Scientist: The target is gas vesicle protein K from a Chloroflexota bacterium: MTTSDATKIELELREEIARLRSLLPERIDLAPEDIERGLAGLVLTLVEFLRQVLERQAIRRMEGDTLTDEEVERVGVALMRLEQKIGEIAEQFGLDHDDIQLRIAAAS

The starting minibinder is: YSKSNSKSKIYNVLQELLEYFPKVLEELKEVIEDEIKRRKRRKKRRKRKRKARGRGRGGGDEDDEDLLEFLEALDSQEEMVMELFEEFMEKIKR

This is the structural model for those sequences.
Amino acid sequence: MTTSDATKIELELREEIARLRSLLPERIDLAPEDIERGLAGLVLTLVEFLRQVLERQAIRRMEGDTLTDEEVERVGVALMRLEQKIGEIAEQFGLDHDDIQLRIAAAS
Amino acid sequence: YSKSNSKSKIYNVLQELLEYFPKVLEELKEVIEDEIKRRKRRKKRRKRKRKARGRGRGGGDEDDEDLLEFLEALDSQEEMVMELFEEFMEKIKR
Repeated sequence: MTTSDATKIELELREEIARLRSLLPERIDLAPEDIERGLAGLVLTLVEFLRQVLERQAIRRMEGDTLTDEEVERVGVALMRLEQKIGEIAEQFGLDHDDIQLRIAAAS
Repeated sequence: YSKSNSKSKIYNVLQELLEYFPKVLEELKEVIEDEIKRRKRRKKRRKRKRKARGRGRGGGDEDDEDLLEFLEALDSQEEMVMELFEEFMEKIKR
């Protein structure tokens, strides 16, 4: 039950998850002092990637006039709050939000 | 060492994300569901005057199909993310 568009986004997400899953065991082998920060970095990278996927899906519906201006604002607020939560968690581990963006770019 | 010390921070973060991420997705789904309802009501009023756009023609027609696909994608993405987060938590426990 797929259109080519929704299927492409889902496949992209599955591929990124599979890639991160394959990387995770190797990073757990890092020094014990780095394990917690490394795992947090991987988790935040995945969540930020998913946020970007959701943003692309929402933007596509906004560009097609699928949502009203009010609905676009509601979607945008929800995604902004997720971005803020990611930043809050990153600070707990001493990770910068810019570091997470660089990890996503390097992983692509 | 085994219960909460070395793993408590990352474990708590994953728990927080497992709780928070579905709330974001639910908010998105509610927006989309509300729009689908609004379109069905508006299409009923306009289609009685103009049946060229055949809401019944598509059976959920192409406009609603995009929104329904988005809802299905959100459900699928939520399921995949939650499964992965639980896998991460299991690897941390080891």

Colleague: Structures and binding outcomes here are all computed, not measured, and reflect how a prediction rates each interface.

Scientist: What happens with tyrosine in place of Phe70, in the binder's second helix?

Colleague: That variant is expected to be a stronger binder, and it becomes the parent. Phenylalanine lies against the target's Gln57, Ala58 and Arg61, and tyrosine keeps Gln57 and Arg61. A ring with a hydroxyl may suit these polar neighbours better, although it forms no new hydrogen bond with them.

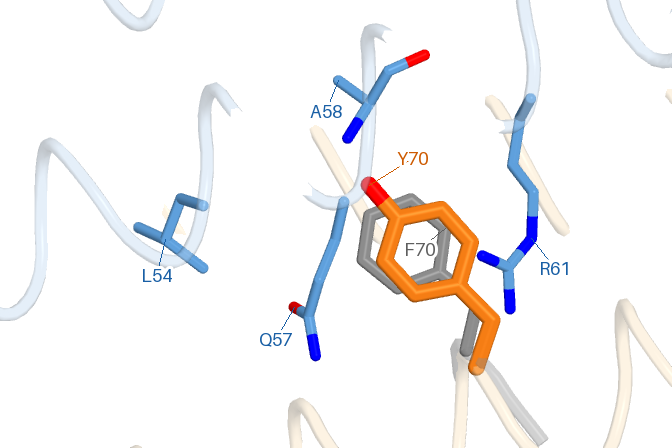
Tyrosine (orange) in place of Phe70 (gray), with target Leu54, Gln57, Ala58 and Arg61 in blue. Each close-up shows one of several predicted models, with close polar atoms joined by dashes; the discussion ignores those that don't recur across predictions.

Scientist: How about glutamine in place of Ser6, arginine in place of Lys9 and valine in place of Phe88?

Colleague: The prediction is a stronger binder, so all three carry forward. In the first helix, position 6 has no steady contact either way. Arg9 keeps lysine's contacts with target Gln92 and Phe93 and adds a salt bridge and a backbone hydrogen bond to Glu36. In the second helix, Val88 stays against target Leu24 and trades Val43 for Leu39, while the binder's Phe85 picks up Val43. Either the charge pair or the repacking could help.

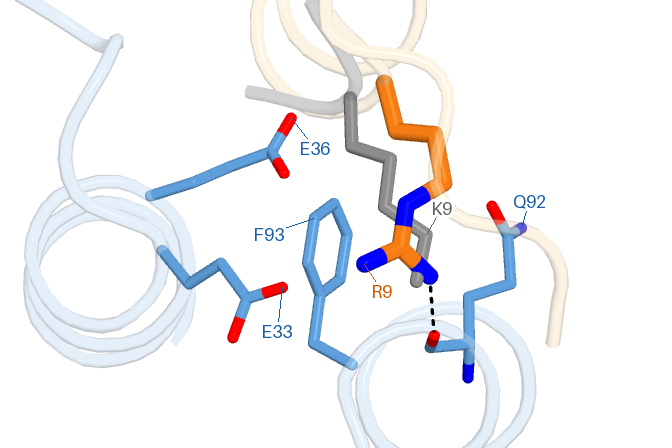
Arginine in place of Lys9, with target Glu33, Glu36, Gln92 and Phe93.

Scientist: And serine in place of Met80, in the second helix?

Colleague: It is expected to be a weaker binder, and the parent stays. Methionine stretches across the target's Glu10, Leu13, Arg14 and Ile17, whereas serine only grazes Ile17. A short polar side chain probably leaves that surface uncovered.

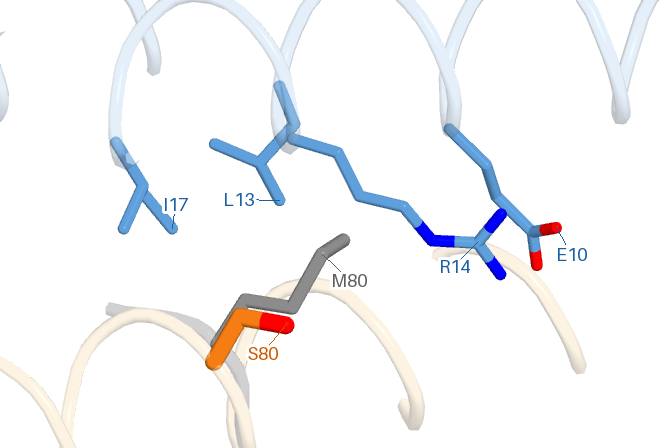
Serine in place of Met80, with target Glu10, Leu13, Arg14 and Ile17.

Scientist: What about arginine in place of Leu25, arginine in place of Glu30 and tyrosine in place of Val81?

Colleague: A much weaker binder is expected, with no reliable placement on the target. In the parent, Leu25 meets target Leu54, Val81 sits among target Leu13, Leu46 and Leu50, and Glu30 only brushes target Arg74. A charge or a bulky ring could disrupt the packing against those leucines, but the changes cannot be judged separately.

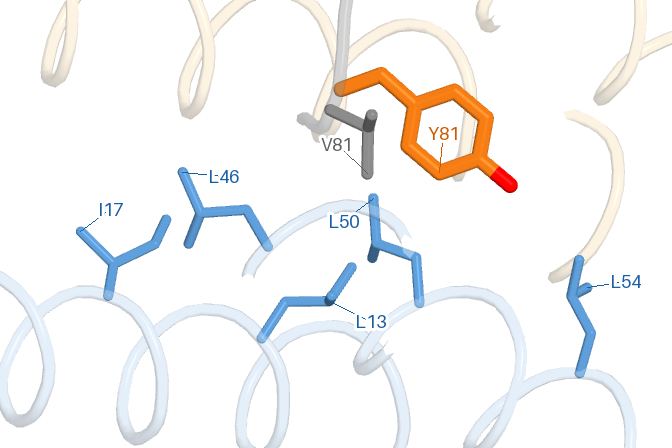
Tyrosine in place of Val81, with target Leu13, Ile17, Leu46, Leu50 and Leu54.

Scientist: Suppose we put glutamate in place of Gln77, valine in place of Met80 and leucine in place of Ile92?

Colleague: This is predicted to be a far weaker binder, and its position on the target is uncertain. The parent's Gln77 touches target Leu13 and hydrogen-bonds to Gln57, Met80 covers the patch around target Arg14, and Ile92 rests on target Ile28, Leu30 and Leu39. Added charge, shorter reach or altered branching might each disturb the second helix's fit.

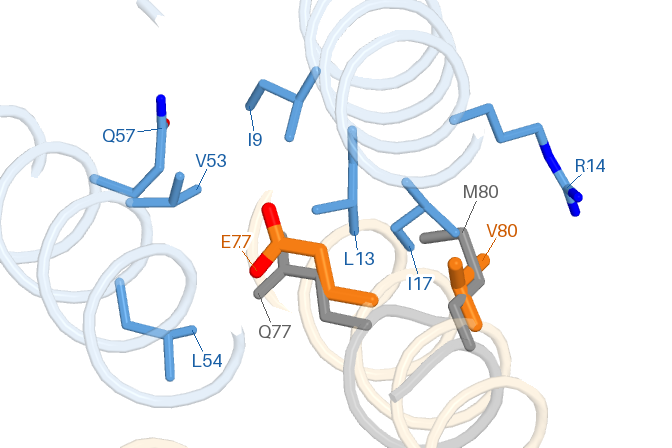
Glutamate in place of Gln77 and valine in place of Met80, with target Ile9, Leu13, Arg14, Ile17, Val53, Leu54 and Gln57.

Scientist: What comes of lysine in place of Glu30 with arginine in place of Gln77?

Colleague: The pair is expected to make a much weaker binder, and no dependable complex emerges. Arginine may fit poorly where glutamine meets the target's Leu13 and Gln57. Lysine also brings positive charge near target Arg74, so the cause remains open.

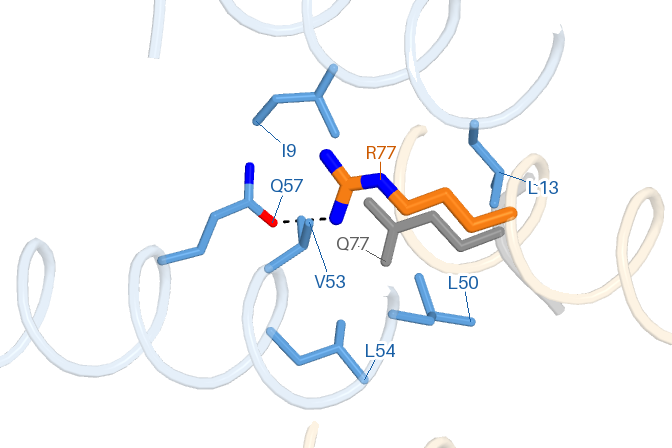
Arginine in place of Gln77, with target Ile9, Leu13, Leu50, Val53, Leu54 and Gln57.

Scientist: And glutamine in place of Glu87, in the second helix?

Colleague: That is expected to be a far weaker binder. The parent's glutamate lies against target Arg21 and forms a salt bridge with it, while the variant cannot be placed reliably. Glutamine has nearly the same size but is neutral, which suggests that the negative charge matters.

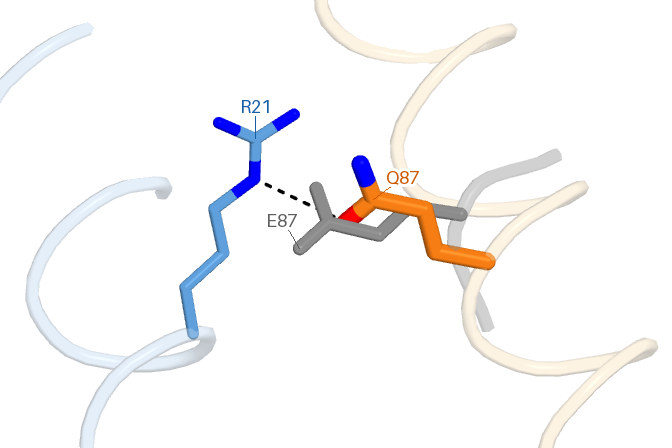
Glutamine in place of Glu87, with target Arg21.

Scientist: What about lysine in place of Glu87 and alanine in place of Arg94?

Colleague: Again a much weaker binder is predicted, without a trustworthy arrangement. Lysine replaces the acidic partner of target Arg21 with a like charge, which fits the glutamine result. The binder's terminal Arg94 only skims target Glu26 and Arg27, though its loss may contribute.

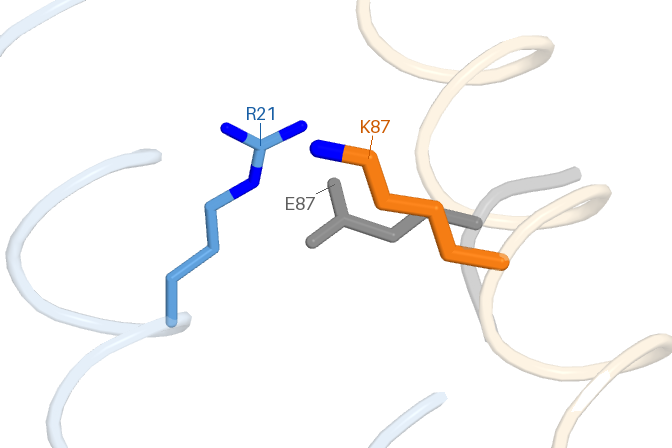
Lysine in place of Glu87, with target Arg21.

Scientist: How does glutamate in place of Lys91 fare, near the end of the second helix?

Colleague: It is expected to be a much weaker binder. Lysine runs along a target loop, touching Leu24, Glu26 and Ile28 and hydrogen-bonding to the backbone of Pro25, while its own backbone bonds to that of Ile28. Glutamate still touches Leu24 and Ile28 but loses those bonds. Its side chain cannot donate a hydrogen bond as lysine's does, and target Glu26 may repel it.

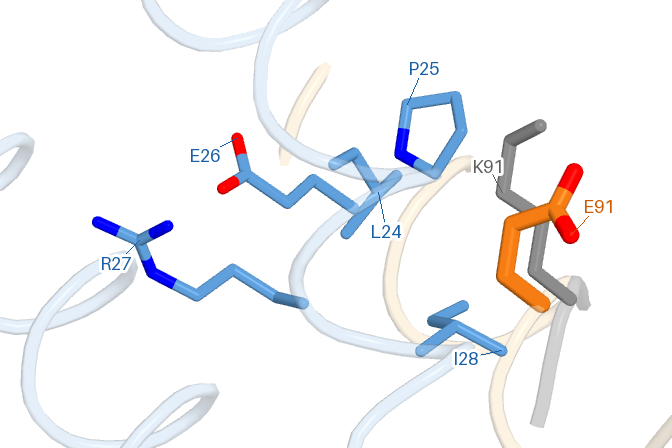
Glutamate in place of Lys91, with target Leu24, Pro25, Glu26, Arg27 and Ile28.

Scientist: And lysine in place of Ser76, in the same helix?

Colleague: Predicted binding is about the same, so serine stays. Its hydrogen bond to target Glu10 becomes a salt bridge with lysine. One polar contact replaces another, and the cost of ordering a long, flexible side chain may offset the attraction.

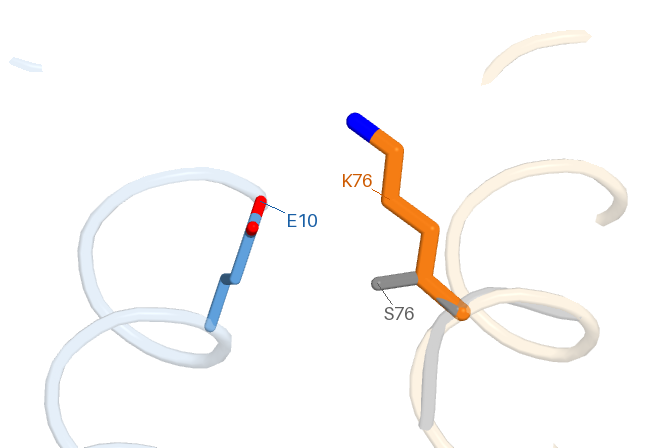
Lysine in place of Ser76, with target Glu10.

Scientist: What happens with asparagine in place of Leu28 and tyrosine in place of Met80?

Colleague: The expectation is a far weaker binder, with no convincing way to dock. In the parent's first helix, Leu28 meets target Leu54 and Val75, a hydrophobic surface that asparagine probably suits poorly. Tyrosine may also be too rigid to follow methionine's path beside target Leu13 and Ile17. Either could be responsible.

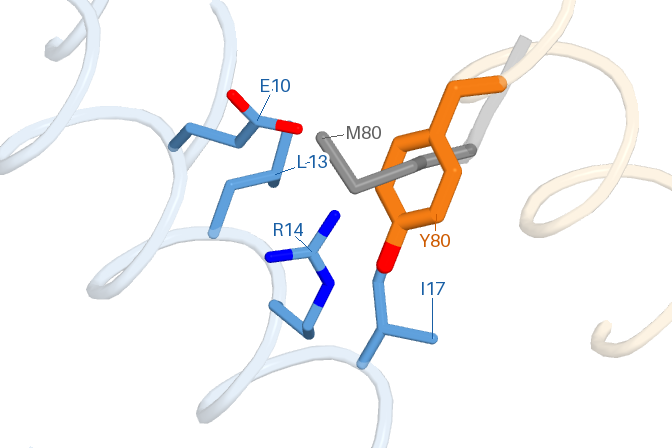
Tyrosine in place of Met80, overlaid on the parent's pose, with target Glu10, Leu13, Arg14 and Ile17.

Scientist: How about leucine in place of Ala73 and arginine in place of Glu83, both in the second helix?

Colleague: This is expected to be a comparable binder, and neither change is kept. Alanine hardly reaches target Ala6 and Gln57, while leucine settles against Gln57. Glu83 has no steady partner, and arginine just brushes target Arg21. Meanwhile the binder's Leu84 and Glu87 lose their packing against Arg21, so gains and losses may cancel.

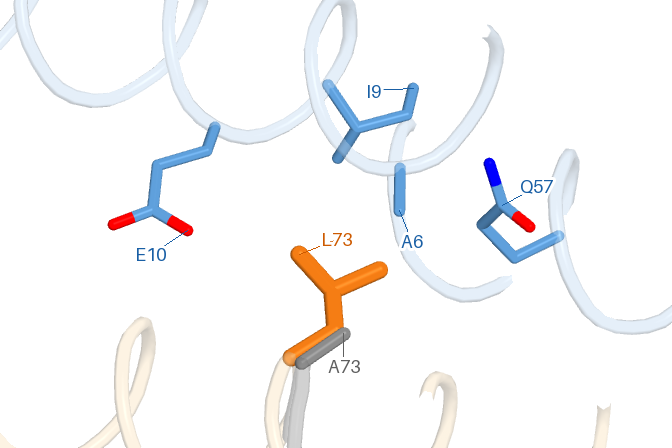
Leucine in place of Ala73, with target Ala6, Ile9, Glu10 and Gln57.

Scientist: And tryptophan in place of Phe21 with aspartate in place of Glu30, in the first helix?

Colleague: A much weaker binder is predicted, and the complex is too uncertain to show new contacts. Phe21 rests on target Leu50, where a larger ring might crowd the interface. Glu30 has only a glancing contact with target Arg74, but it has not been changed alone, so aspartate cannot be cleared.

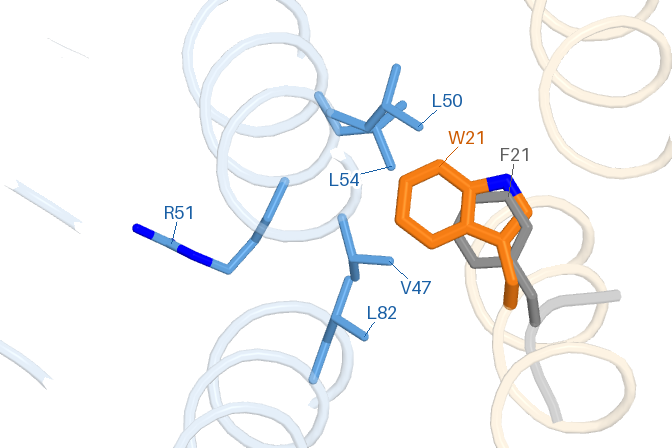
Tryptophan in place of Phe21, with target Val47, Leu50, Arg51, Leu54 and Leu82.

Scientist: What does phenylalanine in place of Met80 do?

Colleague: It is expected to give a weaker binder. The ring keeps target Glu10, Arg14 and Ile17 but loses Leu13. Farther along, the binder's Leu84 loses target Arg21, and Val88 and Lys91 lose target Leu24. Taken with the serine result, this suggests that the site needs flexibility as well as hydrophobic bulk.

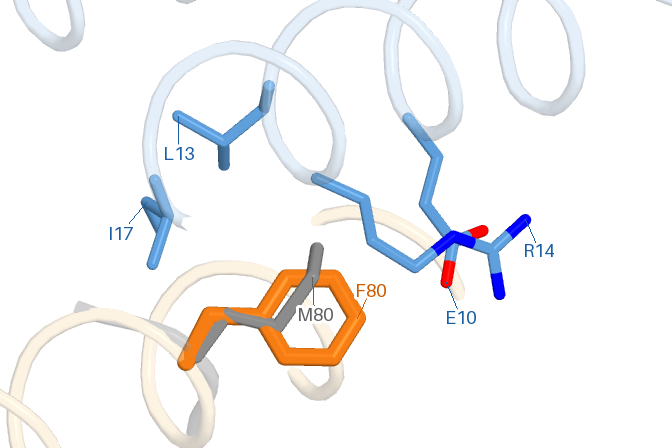
Phenylalanine in place of Met80, with target Glu10, Leu13, Arg14 and Ile17.

Scientist: What about valine in place of Phe21 and glutamate in place of Ala73?

Colleague: That variant is expected to be a stronger binder and becomes the parent. Where alanine made little contact, Glu73 hydrogen-bonds to target Gln57 and forms a salt bridge with Arg61. Val21 scarcely reaches target Leu50, which phenylalanine pressed against, and the binder's Arg9 loses its salt bridge to target Glu36. The new polar contacts are a plausible explanation, but less bulk at position 21 may also help.

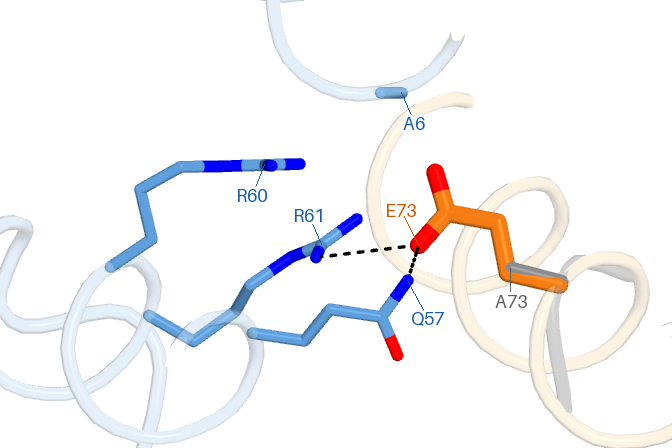
Glutamate in place of Ala73, with target Ala6, Gln57, Arg60 and Arg61.

Scientist: And phenylalanine in place of Leu14, in the first helix?

Colleague: The prediction is a weaker binder, so leucine stays. Leucine touches target Val43, and phenylalanine reaches Leu39 too. However, hydrogen bonds disappear between binder Tyr20 and the backbone of target Arg81, and between binder Gln77 and target Gln57. The larger ring may shift how the helices sit.

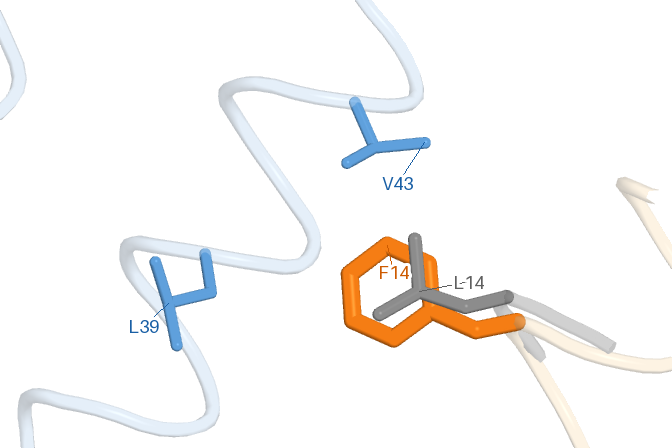
Phenylalanine in place of Leu14, with target Leu39 and Val43.

Scientist: How about tyrosine in place of Arg9 and lysine in place of Leu17?

Colleague: Together they are expected to make a far weaker binder, with no reliable bound structure. The parent's Arg9 hydrogen-bonds to the backbone of target Gln92, and its Leu17 lies against target Ile89. Tyrosine may lose that bond, and lysine would bring charge to a hydrophobic contact, but their shares are unknown.

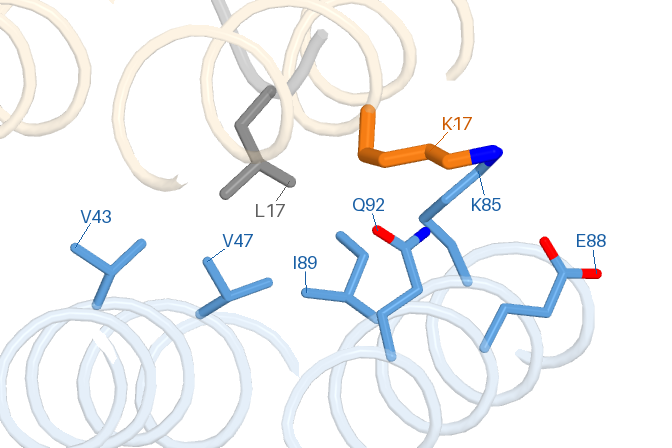
Lysine in place of Leu17, overlaid on the parent's pose, with target Val43, Val47, Lys85, Glu88, Ile89 and Gln92.

Scientist: Which design comes out best overall?

Colleague: The one carrying Gln6, Arg9, Val21, Tyr70, Glu73 and Val88. It has a confidently predicted interface and is expected to be a much stronger binder than the starting design: YSKSNQKSRIYNVLQELLEYVPKVLEELKEVIEDEIKRRKRRKKRRKRKRKARGRGRGGGDEDDEDLLEYLEELDSQEEMVMELFEEVMEKIKR

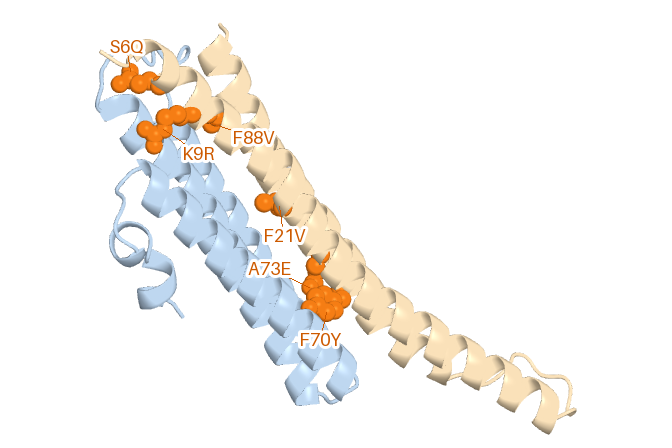
The final complex, with the target pale blue, the binder pale orange and side chains that differ from the start as orange spheres.

Scientist: So what does this target want from a binder?

Colleague: The predictions favor two helices with closely fitted hydrophobic faces. On the first, the binder's Ile10, Val13, Leu14, Leu17, Leu25 and Leu28 cover target residues including Leu39, Val43, Leu54, Ile89 and Phe93. On the second, Val81, Leu84 and Phe85 gather around target Leu46, and a flexible methionine at 80 spans target Leu13, Arg14 and Ile17.

Around that core, they favor an acid at binder position 87 for target Arg21, lysine at 91 for the target's Pro25 loop, and tyrosine at 70 beside target Gln57 and Arg61. Glutamate at 73, arginine at 9 and glutamine at 77 also find polar partners, though their support comes from combined changes. Position 76 accepts serine or lysine.

They disfavor neutralizing the binder's Glu87, reversing the charge of Lys91, shrinking Met80 to serine, or putting phenylalanine at 14 or 80. Less certainly, they argue against charged, polar or oversized side chains in the hydrophobic face. An added local contact is no gain in itself, since it can come with losses elsewhere along the helices.